A binder at this site on the DUF306 domain-containing protein has to satisfy two kinds of surface at once. One is a set of strands bearing small polar side chains, exposed backbone groups and the long arms of arginine and methionine. The other is a neighboring loop with hydrophobic proline and valine. No binder described here was made or tested, so structures and outcomes alike are computed predictions.

The target sequence was: MGTGKWLRAGALGLAAVSLLAGCAGNPGSAALAGSWGSSAAGKPNLTIQSDGSFSGSDGCNRLMGKGSIDGDSISFGPIVSTRMACEGVDEWLDKAARGTVAGSTLTVYDDKGGKIGTLDKSD

The starting nanobody, 124 residues long, was: EVQLVESGGGLVQPGGSLRLSCAASGFTFGSYGMSWVRQAPGKGLEWIGRINSGGSTIYNPSLKSLVTISRDNSKNTLYLQMNSLRAEDTATYYCAKHPGDSDDDQFSFSIDYWGQGTTVTVSS

Folding the sequences together gives this model.
């Protein structure tokens, strides 16, 4: 969790090779950085920097903050939000407290440890 | 080291106005986007708006009629003007630095440094 901002960004080639080879030894920590989910209306998305900072949307509100990455997990910390209500939008991502990566899926949990949703890698 | 110091908070009557300032140091202020964020007692962090290095602003839609963000890059100072204040505007107000200055929405909304906050109390 250093103060370095853009130290690691090369997850693309490594992730693809690891999946094709079936190798189980690939570390999960580099895979957290990147874009997750969908920019479609009403859909959640999240962009995570290698230093743990993040931004995105829960489908209604803009979300942002500074999280902490530890291995294949991220702790999101307090989330800054526009704090609006939107009819017909499931705003589950604004309750995020932690996330874990497995392959191309980020699983998100609330502050009670309950799974609240998943986001697929988008880049 | 990056430092952000908010000032100008205090007690104000409903319907009143207040201008907050944020003195920035330890980075090239004019190269980065900045945000204002607030936290009412017992509530979560609420984004007020952001201003890029060139002065272009985007506001939280629920607040945009009440607030104006400006900056003076020659003084390394960010401002928040608030008008027609209501009791629900009682909060600690924070200055926040973005890691970049792009109009790209994902990176320009991340926050890498925070100020200590200044408290505004709107008392009826």
């Amino acid at each position: 969790m250093g103060t370095g901002k853009w130290l690691r960004a090369g997850a693309l080639g490594l992730a693809a090779v690891s999946l094709l080879a079936g190798c189980a030894g690939n570390p999960g920590s580099a895979a957290l950085a990147g874009s997750w989910g969908s920019s479609a209306a009403g859909k959640p998305n999240l962009t995570i920097q290698s230093d743990g900072s993040f931004s995105g949307s829960d489908g209604c509100n803009r979300l942002m903050g500074k999280g902490s990455i530890d291995g294949d997990s991220i702790s999101f910390g307090p989330i800054v939000s526009t704090r609006m209500a939107c009819e017909g939008v499931d705003e589950w991502l604004d309750k995020a407290a932690r996330g874990t990566v497995a392959g191309s899926t980020l699983t998100v949990y609330d502050d009670k440890g309950g799974k609240i949703g998943t986001l697929d890698k988008s880049d | 080291e990056v430092q952000l110091v908010e000032s100008g908070g205090g007690l104000v009557q409903p319907g009143g106005s207040l201008r907050l300032s944020c003195a920035a140091s330890g980075f090239t202020f004019g190269s980065y986007g900045m945000s204002w964020v607030r936290q009412a007692p017992g509530k979560g962090l609420e984004w007020i708006g952001r201003i890029n290095s060139g002065g272009s602003t985007i506001y939280n839609p629920s607040l945009k009629s009440l607030v104006t963000i400006s900056r003076d890059n020659s003084k390394n100072t960010l401002y928040l003007q608030m008008n027609s204040l209501r009791a629900e505007d009682t909060a600690t107000y924070y200055c926040a630095k973005h890691p970049g200055d792009s109009d790209d929405d994902q990176f320009s909304f991340s926050i890498d440094y925070w100020g200590q906050g200044t408290t505004v109390t709107v008392s009826s």

In the starting model, binder framework residues V37, L45, E46, W47, N60, P61 and W114 lay against the target loop between P78 and M84, while the binder's CDR3 loop reached across the strands. Each round was built on the current lead, the best design up to that point, and compared with it.

Round 1 made F107->V, and its predicted binding outlook was strongly negative. In CDR3, the phenylalanine had rested against target Q49, whereas the valine variant could not be placed reliably on the target. A short, branched side chain may have suited this CDR3 poorly, and the starting design remained the lead.

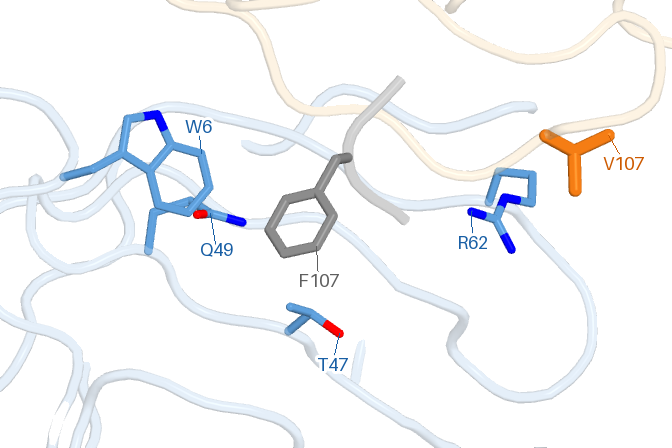
F107->V laid onto the earlier pose near target T47, Q49 and R62, with the old side chain gray, the new one orange and target residues blue. Dashes in these pictures mark polar contacts in a single prediction; the discussion ignores those that don't recur across predictions.

Round 2 brought F109->I, a variant computed to lose affinity. This CDR3 ring had lain against target R62 and M64, and no dependable pose emerged with isoleucine. Both residues are hydrophobic, so shape may have mattered: flat aromatic faces sit well against arginine and methionine. The mutation was dropped.

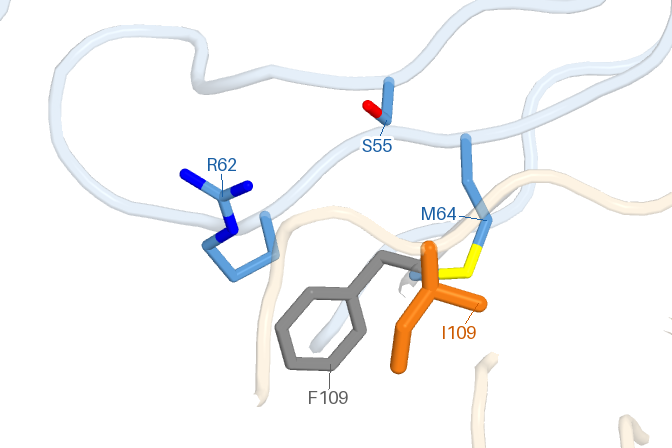
F109->I beside target S55, R62 and M64.

In round 3, the S110->D variant ranked far below the current lead for predicted binding. The CDR3 serine had only grazed target S53, F54 and S55, and the aspartate variant had no convincing placement. Pressing a charge against this uncharged strand would plausibly strip its water with little in return. Serine stayed.

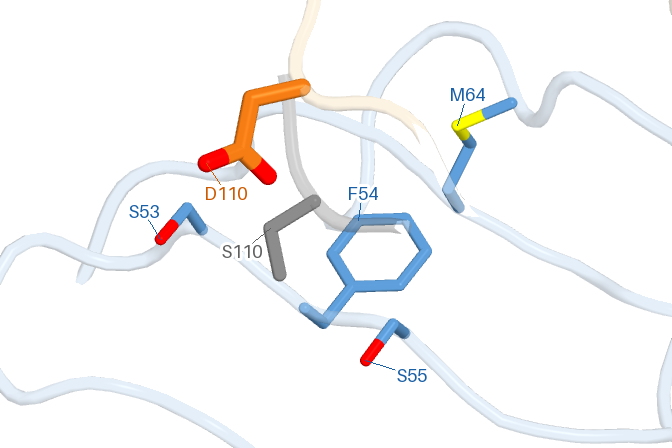
S110->D beside target S53, F54, S55 and M64.

Round 4 combined Q106->F + F107->A + F109->Y, and by prediction the variant probably bound more strongly. At CDR3 position 106, a backbone hydrogen bond to target S55 gave way to packing against target R62. Binder A107 gave up target Q49 and merely brushed S55, while binder Y109 kept target R62 but not M64. The new ring may have compensated for the one removed, though no single mutation could be credited. This variant became the current lead.

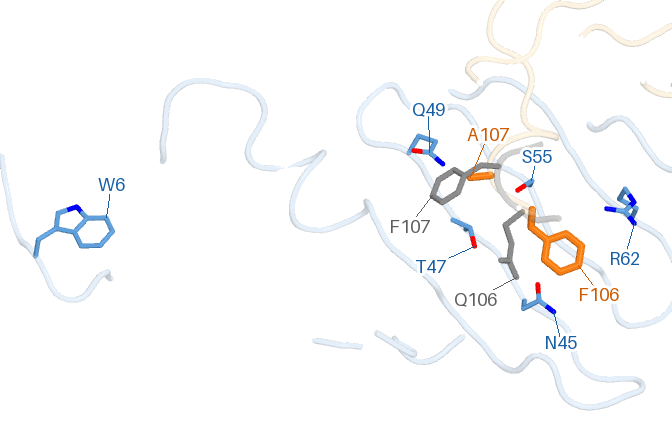
Q106->F + F107->A among target T47, Q49, S55 and R62.

In round 5, with F106->Q in place, modelled binding was much weaker than for the current lead. Restoring glutamine removed the ring that had met target R62 and left no trustworthy pose. This version of CDR3 apparently depended on F106, which was retained.

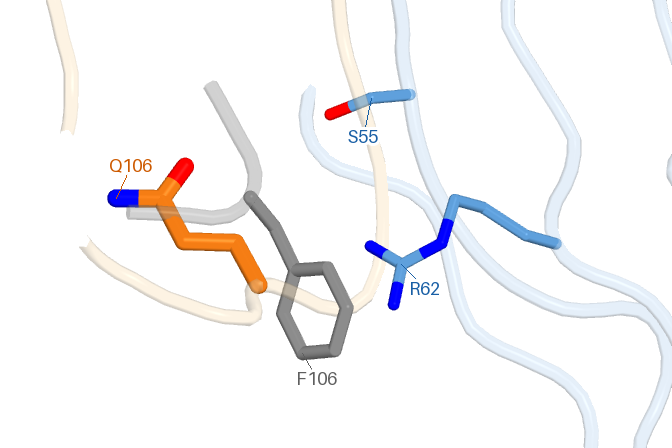
F106->Q laid onto the earlier pose beside target S55 and R62.

Round 6 made F106->T, and in the calculation the variant seemed to bind far less strongly than the current lead. Again the complex could not be modelled with confidence. Threonine is short and polar, and was probably a poor substitute for a ring against target R62. The lead was unchanged.

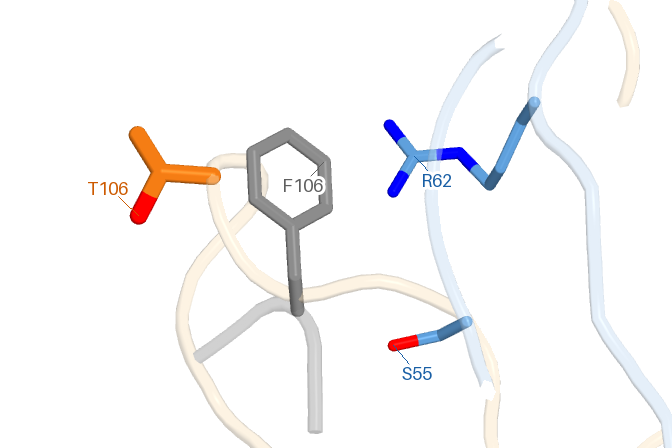
F106->T overlaid on the earlier pose near target S55 and R62.

For round 7, S56->N + Y109->F + S110->A, the predicted binding outlook was positive. Binder position 56, in CDR2, had no consistent target contact before or after. Binder F109 still met target R62, and binder A110 lay against target S53 and F54, as the serine had in the lead. Framework L45 lost a contact with target I79. Shedding two hydroxyls may have made CDR3 easier to bury, but their effects were not separated. All three mutations were carried forward.

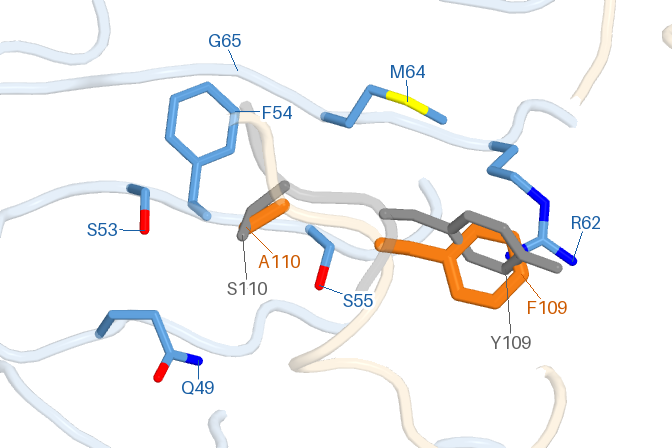
Y109->F + S110->A with target S53, F54, R62 and M64.

Round 8 introduced F106->Y + F109->V + A110->V, giving a large computed loss in affinity. In the lead, these positions had supplied, respectively, a backbone hydrogen bond to target S55, packing against R62, and packing against S53 and F54. The variant had no reliable pose. Losing the ring at 109 or crowding the strand at 110 could have been responsible, and the set was discarded.

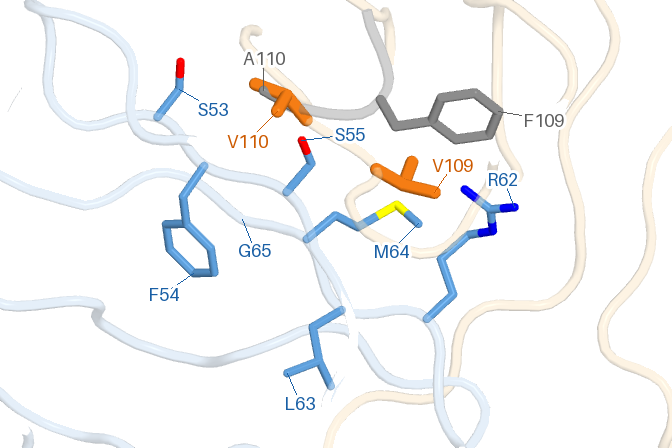
F109->V + A110->V laid onto the earlier pose near target S53, F54, R62 and M64.

In round 9, the D112->N variant ranked above the current lead for predicted binding. The CDR3 aspartate had made only glancing contact with target K66, while the asparagine residue formed a backbone hydrogen bond with it. An acid near lysine looks attractive, yet no salt bridge had been modelled, and a neutral amide may have let the chain settle closer. N112 was kept.

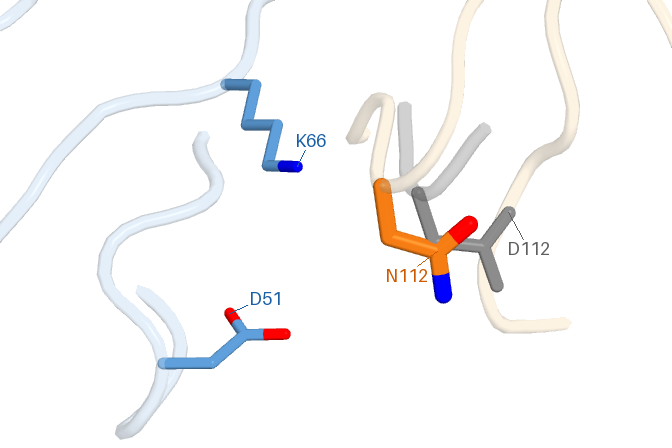
D112->N beside target D51 and K66.

Round 10 joined I58->N + A107->L + A110->S, and the variant was expected to bind much less strongly. Binder position 58, in CDR2, made no lasting contact either way. Binder L107 traded light contacts with target T47, Q49 and S55 for a light one with R62, and binder S110 only skimmed the strand where alanine had packed. Binder W47 also lost target R62, binder F106 its bond to target S55, and binder I111 its packing against target G65. The interface appeared to loosen broadly, and the lead stood.

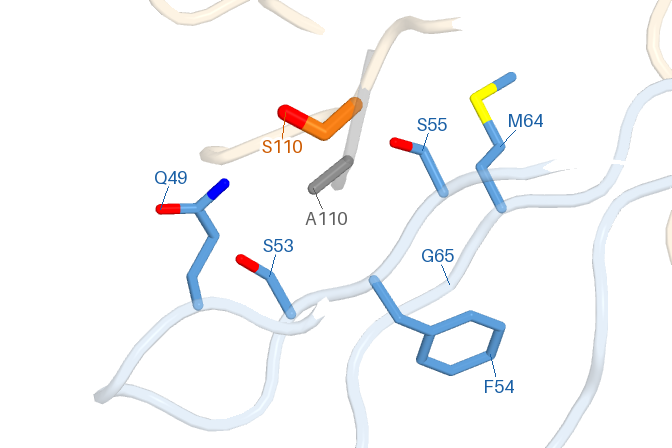
A110->S near target S53, F54, S55 and M64.

With F106->Q + I111->T + N112->Q in place for round 11, predicted binding was far weaker than for the current lead. In CDR3, I111 had nestled against target M64, G65 and V80 and paired its backbone with G65. Binder positions 106 and 112 had made backbone hydrogen bonds to target S55 and K66. No credible pose remained. Polar threonine in a hydrophobic spot was a reasonable suspect, although it was not tested alone. The variant was set aside.

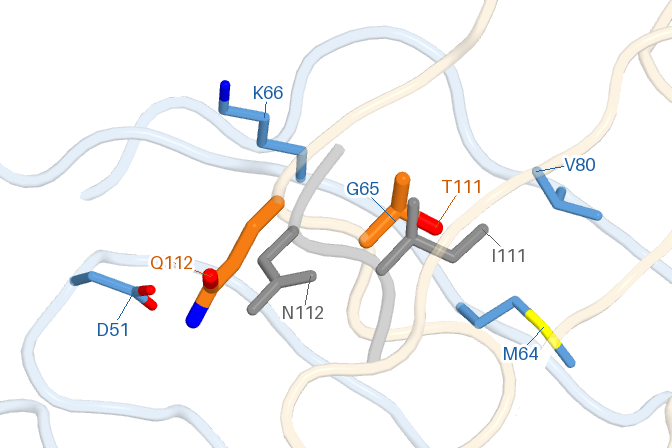
I111->T + N112->Q laid onto the earlier pose near target M64, G65, K66 and V80.

Round 12 made F106->Q alone, and in the model the variant seemed to bind more strongly than the current lead. Phenylalanine had by then been making a backbone hydrogen bond to target S55, without its earlier packing on R62. Glutamine kept that bond, added hydrogen bonds to target N45 and T47, and lay against target S55 and G56. The same mutation had been costly in round 5, so the intervening changes at binder positions 56, 109, 110 and 112 had apparently altered what suited this spot. The result also placed round 11's loss on one or both of its other mutations. Q106 was carried forward.

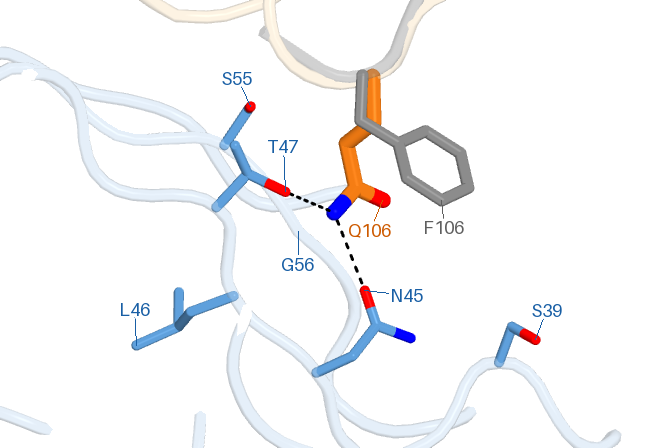
F106->Q among target N45, T47, S55 and G56.

Round 13 combined Q106->F + A107->S + A110->S, and the computed binding outlook was sharply negative. Binder F106 left the glutamine's polar partners for target R62 and M64. New hydrogen bonds appeared, with backbone bonds linking binder S107 and F109 to target S55, and another joining binder S110 to target S53. However, binder I111 stopped packing against target G65 and V80. The new bonds presumably did not repay these losses, and the lead was retained.

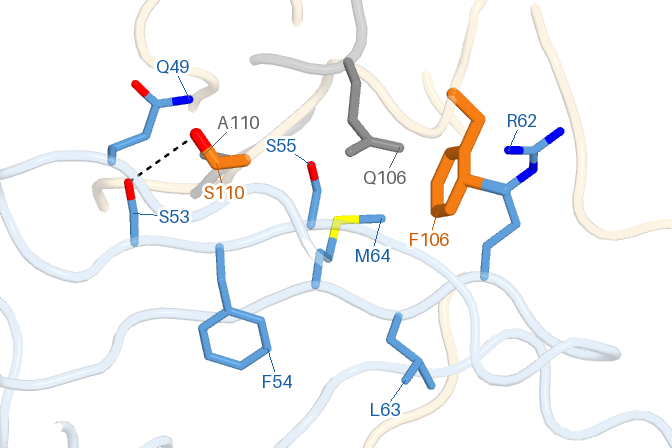
Q106->F + A110->S, with the old binder laid onto the new pose, near target S53, S55, R62 and M64.

In round 14, variant A110->Y showed a large predicted loss in affinity. Tyrosine kept alanine's contacts with target S53 and F54 and added Q49, and framework L45 gained a backbone hydrogen bond to target R83. Yet binder I111 again lost its packing with target G65 and V80, suggesting that the bulky ring displaced its neighbor. Alanine stayed.

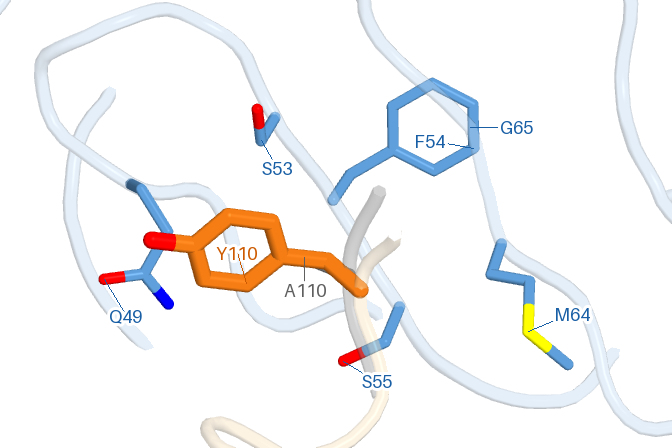
A110->Y beside target Q49, S53, F54 and G65.

In round 15, the N112->Y variant ranked far below the current lead for modelled binding. In this comparison, both residues merely brushed target D51 and K66. Binder F109 gained target M64, while binder W47 lost target R62 and binder Q106 lost target G56. These modest shifts did not clearly explain so large a drop, and the mutation was not kept.

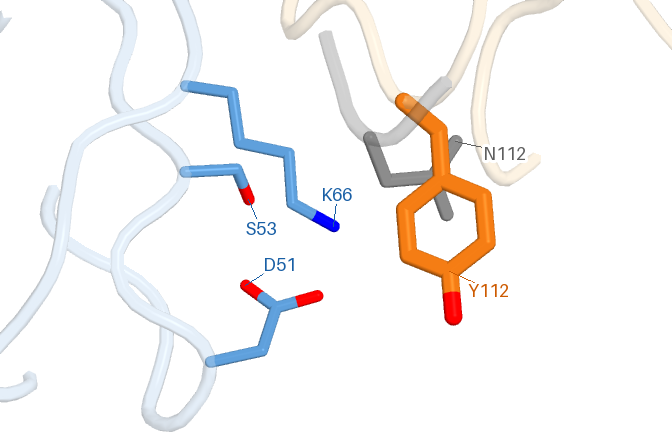
N112->Y near target D51, S53 and K66.

Round 16 made Q106->N, and by prediction the variant probably bound less strongly. Asparagine preserved the hydrogen bonds to target T47 and S55 and packed against both, but lost the bond to target N45 and the contact with G56. One methylene shorter, it likely could not span the same polar patch. Glutamine was retained.

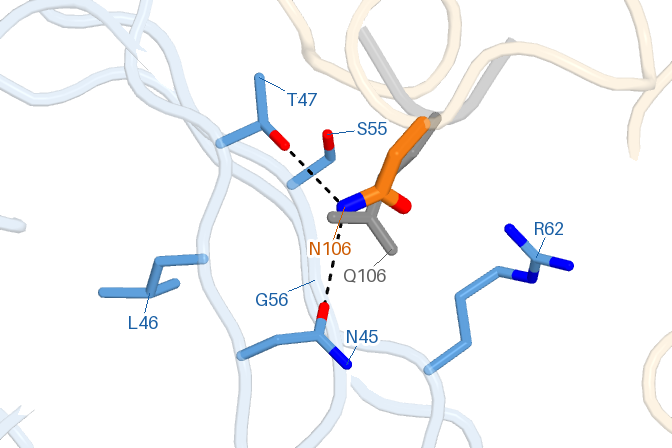
Q106->N among target N45, T47, S55 and G56.

The best design overall came from round 12 and ranked far above the start for predicted binding. Its net changes were S56->N + F107->A + S110->A + D112->N, and its interface was modelled with confidence.

Its sequence was: EVQLVESGGGLVQPGGSLRLSCAASGFTFGSYGMSWVRQAPGKGLEWIGRINSGGNTIYNPSLKSLVTISRDNSKNTLYLQMNSLRAEDTATYYCAKHPGDSDDDQASFAINYWGQGTTVTVSS

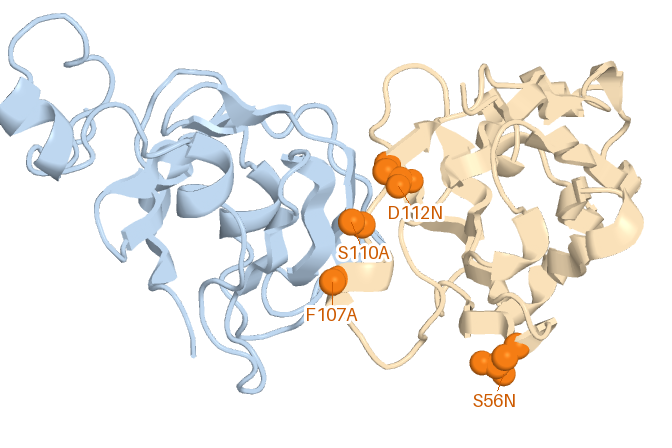
The whole final complex, with the target pale blue, the binder pale orange and side chains that differ from the start as orange spheres.

Taken together, the predictions favored a binder that covered the target loop with its framework and fitted CDR3 closely along the strands. Binder V37, L45, W47 and W114 gathered around target V80, and L45 and W47 paired their backbones with target S81. These positions were never varied, so their role was inferred from the models alone.

In CDR3, the predictions favored an aromatic ring at 109 against target R62, a small uncharged residue such as alanine at 110 against target S53 and F54, and hydrophobic I111 against target M64, G65 and V80. At 112, asparagine outranked both aspartate and tyrosine. With these in place and alanine at 107, binder position 106 did best as glutamine, long enough to reach target N45 and T47, although an earlier setting had preferred phenylalanine.

The predictions disfavored valine at binder position 107, branched aliphatic residues at 109, negative charge or bulk at 110, and variants that gained contacts elsewhere while pulling I111 off its patch.